Designing a minibinder against an SCP2 domain-containing protein

A protein surface that mixes carboxylates with hydrophobic side chains poses a chemical problem: covering the nonpolar parts is favorable, but stripping water from the neighboring charges is costly. The largely helical site on this SCP2 domain-containing protein is such a surface.

The target sequence is: MVSQEVIDKLKKLREKEQPDTSDALTLFKLFQQIAEEEEEIQEELEDLDEIVIQNSYSDEDFKYWVKLGEGKFEVGEGEAEEPSVTMEAKAETWAGLGNGDLDATSAYMAGDLEIEGNLQDAIAYGEVLDLIREIIDESEE

The starting minibinder, 63 residues long, is: SRLRREFYRQLRRVMEEDNGETKEQKRERLIRIGENYKAKVPGAQKQQADELVAMRIAALDSQ

The predicted pose of the binder on its target:
Amino acid sequence: MVSQEVIDKLKKLREKEQPDTSDALTLFKLFQQIAEEEEEIQEELEDLDEIVIQNSYSDEDFKYWVKLGEGKFEVGEGEAEEPSVTMEAKAETWAGLGNGDLDATSAYMAGDLEIEGNLQDAIAYGEVLDLIREIIDESEE
Amino acid sequence: SRLRREFYRQLRRVMEEDNGETKEQKRERLIRIGENYKAKVPGAQKQQADELVAMRIAALDSQ
Repeated sequence: MVSQEVIDKLKKLREKEQPDTSDALTLFKLFQQIAEEEEEIQEELEDLDEIVIQNSYSDEDFKYWVKLGEGKFEVGEGEAEEPSVTMEAKAETWAGLGNGDLDATSAYMAGDLEIEGNLQDAIAYGEVLDLIREIIDESEE
Repeated sequence: SRLRREFYRQLRRVMEEDNGETKEQKRERLIRIGENYKAKVPGAQKQQADELVAMRIAALDSQ
């Protein structure tokens, strides 16, 4: 059960009319906290080998990475040394993905989200994010 | 949910196993896993399941 404090922070992020790229780090730090606190997510992370996701913006000079698997879910700003997957999109696309207005699979098929590298890892990453969002939704009622 | 976690885990196992299965055999297992899951979930989740299975098959075909 996600704490009300985390839920309130997530709602504030969704309600921003002028989101910026640093909001991605804020969002993923909250996801990191949820992953650390929720046994269901920990079990899925323990079932995965390490996955390293490099997220980049095609129209802004901002990058962040997500490392997941082996019981961990971590985020940091900048470039990962050896990512298994690179994902790139415009800031508008990332904002829609972050607030739930866009589905990642649909964005990928439309060419709005570029994915390169280990496609299996990219799919597993998306599945973990879906499970985190499901727990958030269940906690919000 | 437990159903969604099991679905994701089942798909992942098909992709990870190096057990001599052909691509055709793996494709059939992915489709069957998707059909079993869709029988248990409402309409919006059925569409998401079809898309995810299609992505797993595309990943399989690109090996």

Every structure and every change in binding here is computed rather than measured. Each variant is made from, and compared with, the best design so far, called the incumbent. Target residues are always marked as such, and all others belong to the binder.

With Arg12Ile and Arg56Ile in place, the binder is predicted to underperform the incumbent. Arg12, in helix 1, forms salt bridges with target Glu44, Asp47 and Glu127, while Arg56, in helix 3, also pairs with that last glutamate. The isoleucines instead settle against target Ile123 and its neighbors, and the pose shifts. The new packing apparently cannot repay the lost polar contacts.

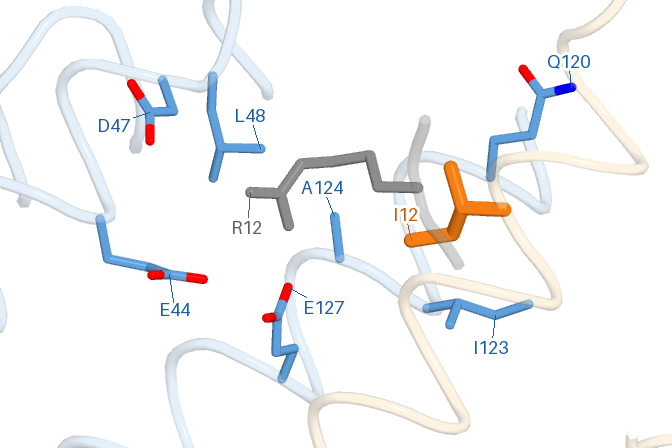
Arg12Ile is shown with the old side chain gray, the new one orange, and target residues including Glu44, Asp47, Ile123 and Glu127 blue. Throughout, dashed lines are the polar contacts of just the one model drawn; a bond that most other predictions lack is treated as absent in the text.

Here Met15Leu, Lys23Ile, Met55Phe and Arg56Tyr are examined. Predicted binding is greatly diminished. In the incumbent, Met15 rests on target Gln120, and Met55 lies against target Thr105, Tyr108 and Ile123. A rigid ring may fit there less well than flexible methionine, but the variant cannot be placed reliably on the target, so the cause stays open.

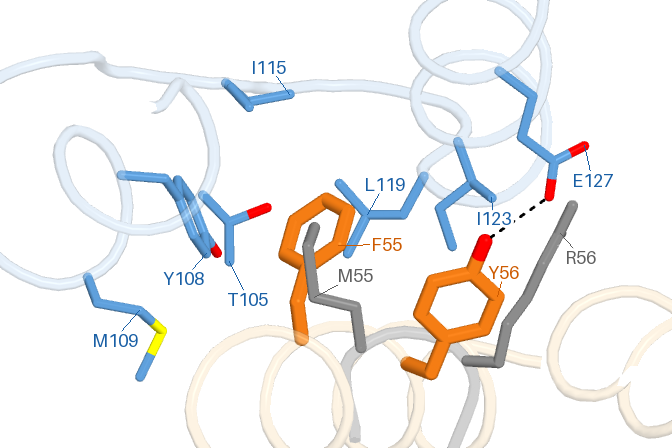
Met55Phe and Arg56Tyr are shown with target Thr105, Tyr108, Ile123 and Glu127.

Where Ser1Thr, Leu52Tyr, Met55Arg and Leu60Lys are made, modelled affinity falls sharply. Again no trustworthy pose emerges. Ser1 normally hydrogen-bonds to target Glu134, and the two leucines only graze the target. Putting a charge into the largely nonpolar seat of Met55 is a plausible cause, though any of the edits could contribute.

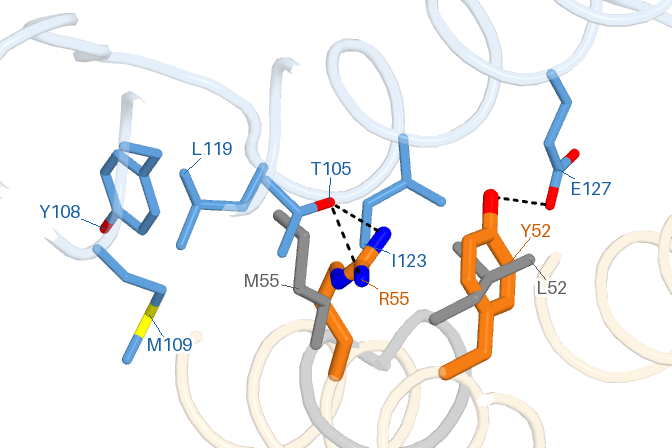
Met55Arg and Leu52Tyr appear with target Tyr108, Met109, Ile123 and Glu127.

Adding Ser1Ala, Arg5Tyr and Leu11Ile should make binding weaker. Ala1 loses the hydrogen bonds to target Glu134. Tyr5 trades salt bridges with target Glu40, Glu43 and Glu44 for packing and a hydrogen bond to target Glu44, while position 11 loses a marginal contact. Arg2 picks up salt bridges, but these seem insufficient compensation.

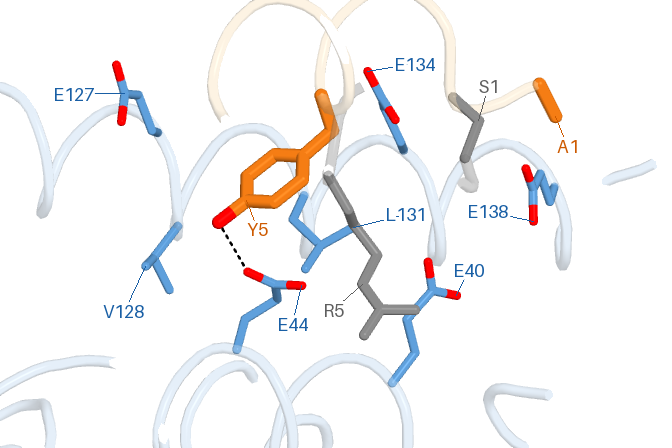
Arg5Tyr and Ser1Ala are drawn with target Glu40, Glu44, Leu131 and Glu134.

With Arg9Ala, Met55Gly, Ala59Ser and Leu60Val in place, the binder is expected to fall far short of the incumbent. The edits remove the side chains that pair with target Glu44 and cover target Tyr108, and make the contact with target Leu119 more polar. Glycine may also loosen helix 3. Without a dependable pose, these explanations remain guesses.

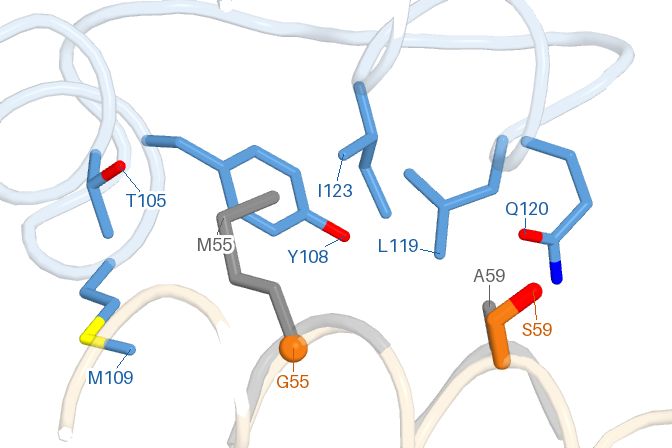
Met55Gly and Ala59Ser are laid onto the earlier design's pose beside target Tyr108, Leu119 and Ile123.

Here Arg56Tyr and Ser62Gln are examined. Predicted binding is greatly enhanced, and this variant becomes the incumbent. Tyr56 keeps the packing against target Ile123 while giving up arginine's polar bonds to target Gln120 and Glu127. Ser62 has no lasting contact, whereas the longer Gln62 hydrogen-bonds to the backbone of target Gly117 and Leu119 and lies against that leucine. This plausibly fastens the end of helix 3, although the two edits share the credit.

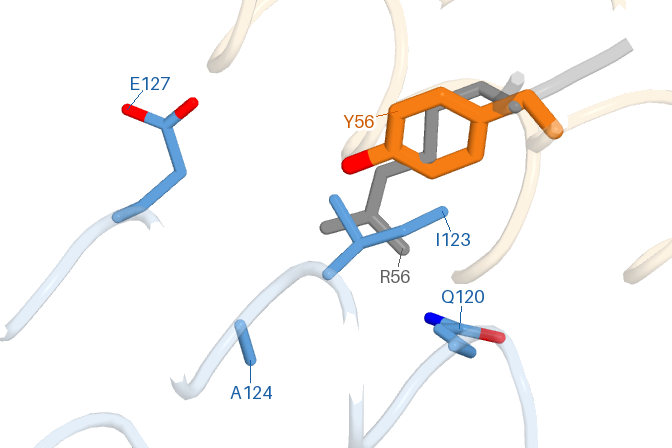
Arg56Tyr is shown with target Gln120, Ile123, Ala124 and Glu127.

Where Arg5Leu, Glu16Asn, Arg32Ala and Glu51Asp are made, computed affinity climbs, and all four are carried forward. Arg5 by now only brushes the target, whereas Leu5 packs against target Asp130, Leu131 and Glu134. Asn16 gains a hydrogen bond to target Gln120. The shorter Asp51 keeps a hydrogen bond to target Ser106 and no longer sits close to target Asp103, which may ease repulsion. Position 32 makes no stable contact, while the unedited Arg2 gains salt bridges to target Glu40 and Glu138.

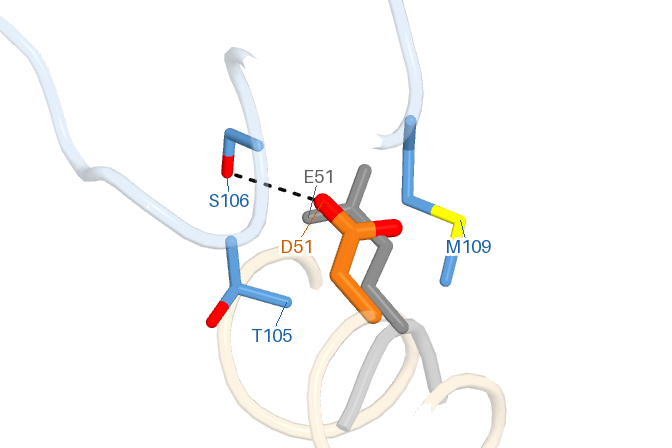
Glu51Asp appears with target Thr105, Ser106 and Met109.

Adding Glu6Ser, Leu30Phe and Gln45Glu should make binding tighter, and these edits join the incumbent. None of these positions touches the target consistently, before or after, so their contacts do not explain the gain. Elsewhere, Arg9 gains a salt bridge to target Glu40, Arg12 meets target Leu48, and Tyr8 exchanges a hydrogen bond to target Asp130 for packing on target Gly126.

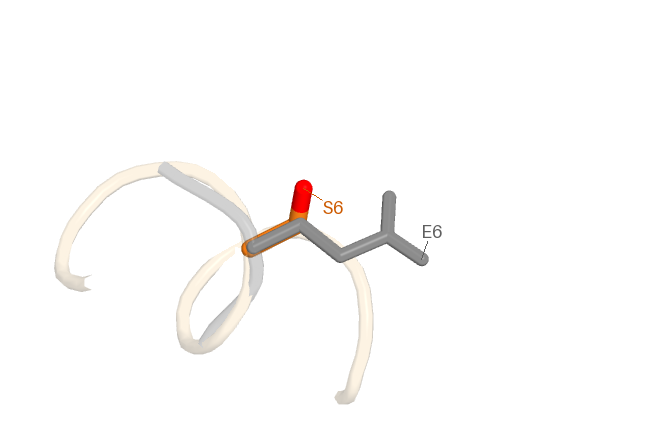
Glu6Ser is shown with no target residue near enough to draw.

With Arg2Glu, Leu5Arg, Asp51Glu and Gln62Ser in place, the binder is predicted to underperform the incumbent by a wide margin. Reversing the charge at position 2 removes its salt bridges, Glu51 again approaches target Asp103, and Ser62 loses the backbone hydrogen bonds. Arg5 does pair with target Glu40 and Glu134, but the combined losses appear to dominate.

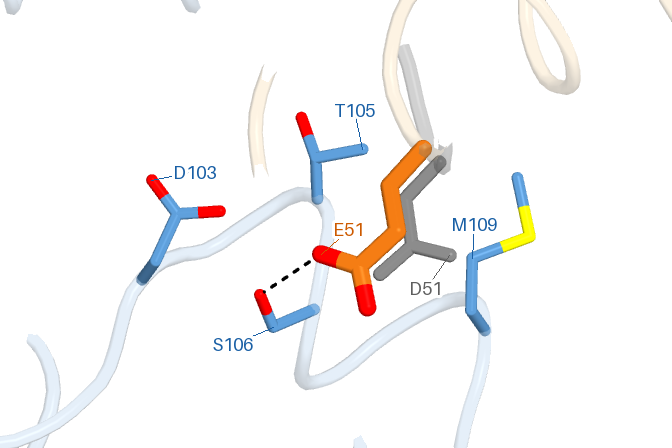
Asp51Glu is drawn with target Asp103, Thr105, Ser106 and Met109.

Here Arg9Gln, Ala54Met and Gln62Thr are examined. Modelled binding is much diminished. Neutral Gln9 cannot keep the salt bridges to target Glu40 and Glu44, and Thr62 loses hold of target Gly117 and Leu119. Met54 touches target Met109, as alanine already does, so the other two edits are likelier causes.

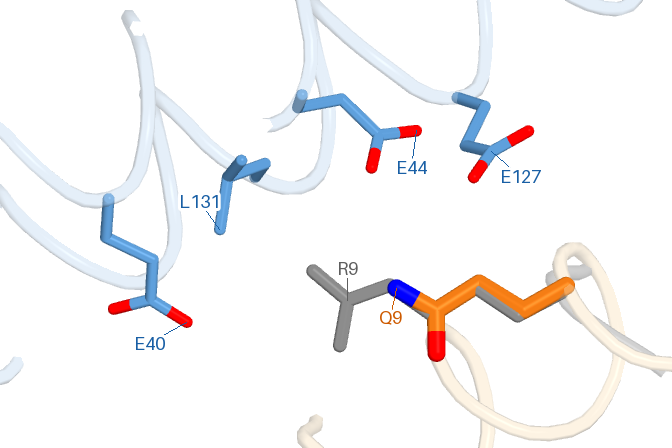
Arg9Gln is shown with target Glu40, Glu44, Glu127 and Leu131.

Where Asn16His and Gln62Thr are made, predicted affinity drops steeply. Both new side chains merely skim target Gln120, and the hydrogen bonds made by both amides are gone. Threonine can form hydrogen bonds, but like serine it is probably too short to reach the target backbone from position 62.

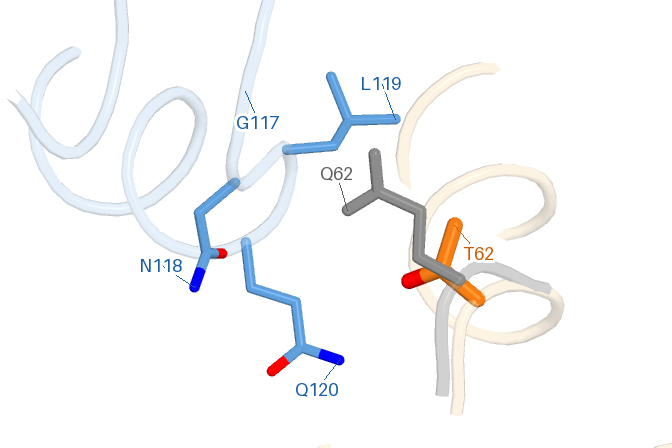
Gln62Thr appears with target Gly117, Asn118, Leu119 and Gln120.

Adding Met15Leu and Ala58Leu is expected to weaken binding. Leu15 still rests on target Gln120, and Leu58, despite its bulk, makes only glancing contacts with target Tyr108, Met109 and Leu119. Meanwhile Tyr8, Arg12 and Ala59 each lose some packing, suggesting that the leucines disturb how the helices sit.

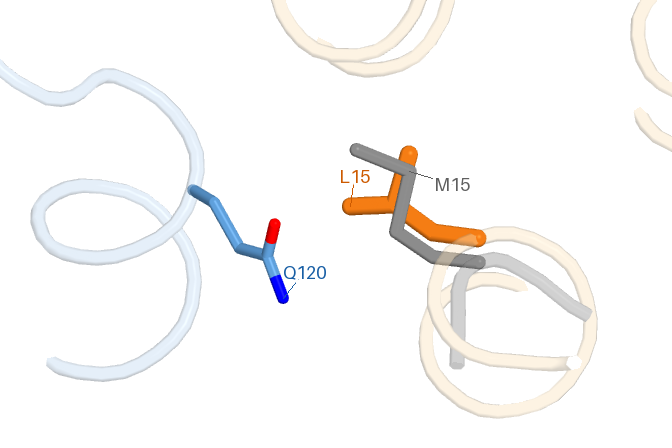
Met15Leu is drawn beside target Gln120.

With Arg4His and Arg9Phe in place, the binder trails the incumbent in the prediction. Arg4 pairs with target Asp103 and Asp130, and Arg9 with target Glu40 and Glu44, whereas the replacement rings hardly reach the surface. These acidic clusters seem to prefer a long, positively charged side chain.

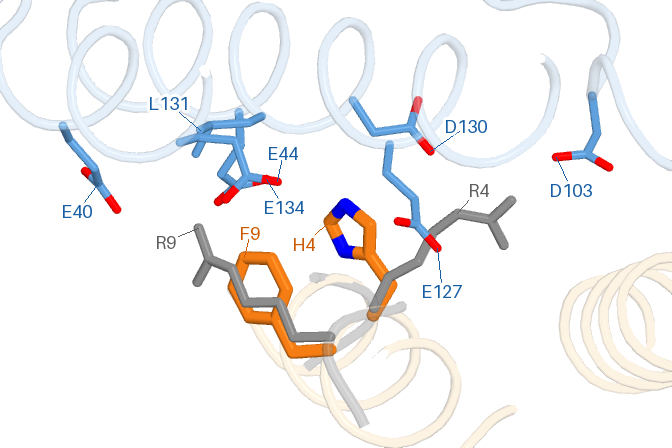
Arg9Phe and Arg4His are shown with target Glu40, Glu44, Asp103 and Asp130.

Here Tyr8Ala, Asp51Met and Leu52Asn are examined. Computed binding is diminished. The Tyr8 ring spans target Ile123, Gly126, Glu127 and Asp130, a stretch that alanine cannot cover. The binder adopts a different pose, with Met51 on target Ala104 and Leu113 and Asn52 hydrogen-bonded to the backbone of target Gly126. Losing the ring, or the bond from Asp51 to target Ser106, may release the earlier arrangement.

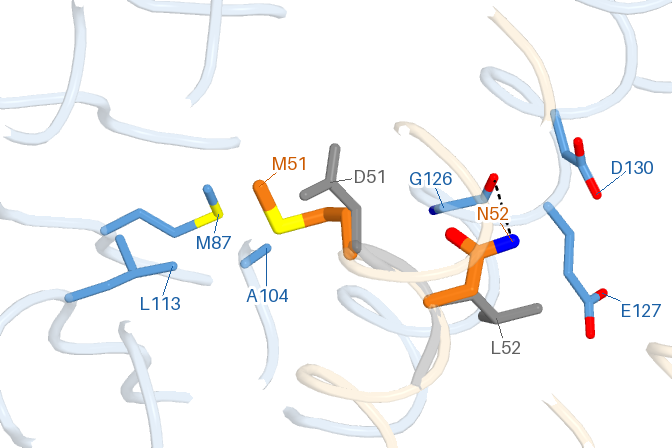
Asp51Met and Leu52Asn appear with target Ala104, Leu113 and Gly126, with the old binder laid onto the new pose.

Where Leu5Arg, Met15Ala, Pro42Gly and Gln62Ser are made, modelled affinity falls a long way. Arg5 gains salt bridges, but Ala15 nearly loses touch with target Gln120, and Ser62 again lets go of the target backbone. Position 42 lies in a loop with no lasting target contact. Losing Gln62 is a likely contributor, given the earlier variants that replace it.

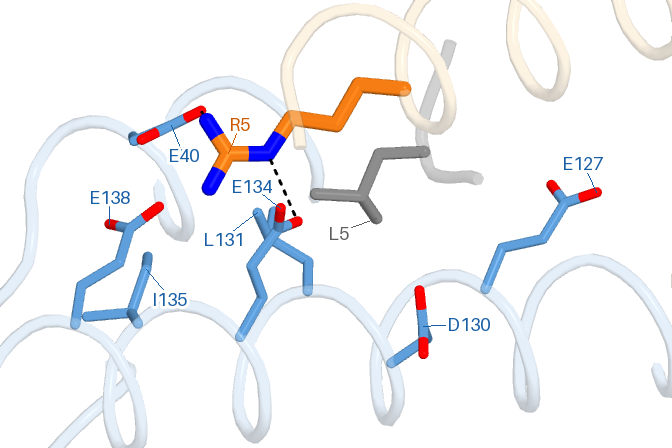
Leu5Arg is drawn with target Glu40, Asp130, Leu131 and Glu134.

Adding Ser1Asp, Arg2Lys, Arg4Gln and Arg12Pro is predicted to make binding far weaker. Positions 1, 2 and 4 all disengage, even though lysine keeps a positive charge, and Leu5 loses its packing. Pro12 gives up the salt bridges to target Glu44 and Glu127 and, lacking a backbone NH, may also distort helix 1.

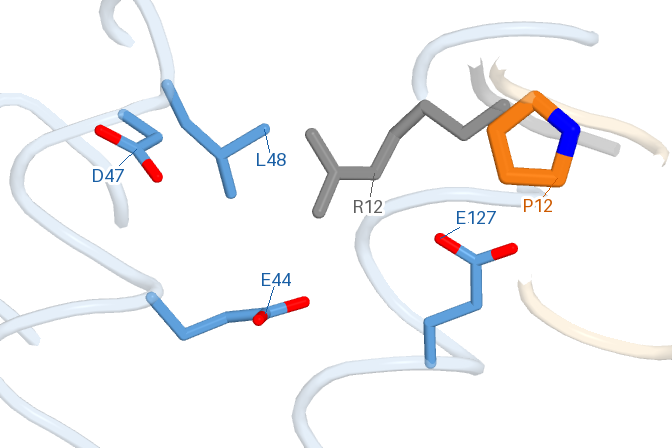
Arg12Pro is shown with target Glu44, Asp47, Leu48 and Glu127.

The best design overall carries Arg5Leu, Glu6Ser, Glu16Asn, Leu30Phe, Arg32Ala, Gln45Glu, Glu51Asp, Arg56Tyr and Ser62Gln. It is predicted to bind far better than the starting design, and its interface is modelled with confidence.

Its sequence is: SRLRLSFYRQLRRVMNEDNGETKEQKRERFIAIGENYKAKVPGAEKQQADDLVAMYIAALDQQ

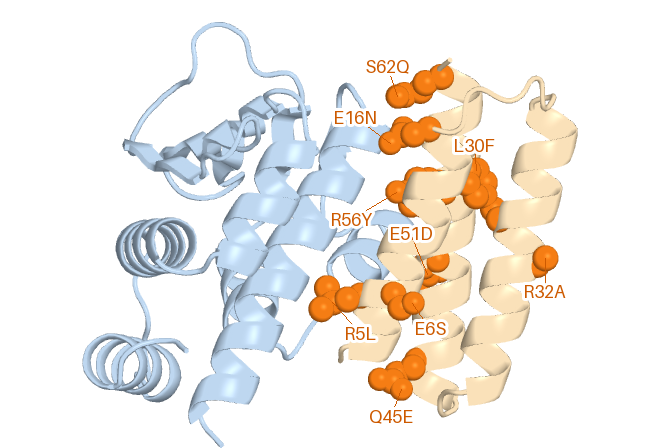
The whole final complex is shown with the target pale blue, the binder pale orange, and side chains that differ from the start as orange spheres.

Because the edits come in groups, the preference at any one position is an inference. Along helix 1, the predictions favor arginines at positions 2, 4, 9 and 12 to meet the target's carboxylates, with Ser1 hydrogen-bonding to target Glu134. Between these charges they favor packing side chains, leucine at 5 and tyrosine at 8, followed by Met15 and Asn16 against target Gln120.

Along helix 3, they favor a short aspartate at 51 beside target Ser106, flexible methionine at 55 and tyrosine at 56 over target Ile123, and alanine at 59 against target Leu119. At 62 they favor glutamine, long enough to reach the backbone of target Gly117 and Leu119. The changes to avoid are those found in the poorer predictions: removing the interface arginines at 2, 4, 9 or 12, putting proline or glycine inside the binding helices and, above all, replacing Met55 or shortening Gln62, each of which accompanies a large predicted loss whenever it is tried.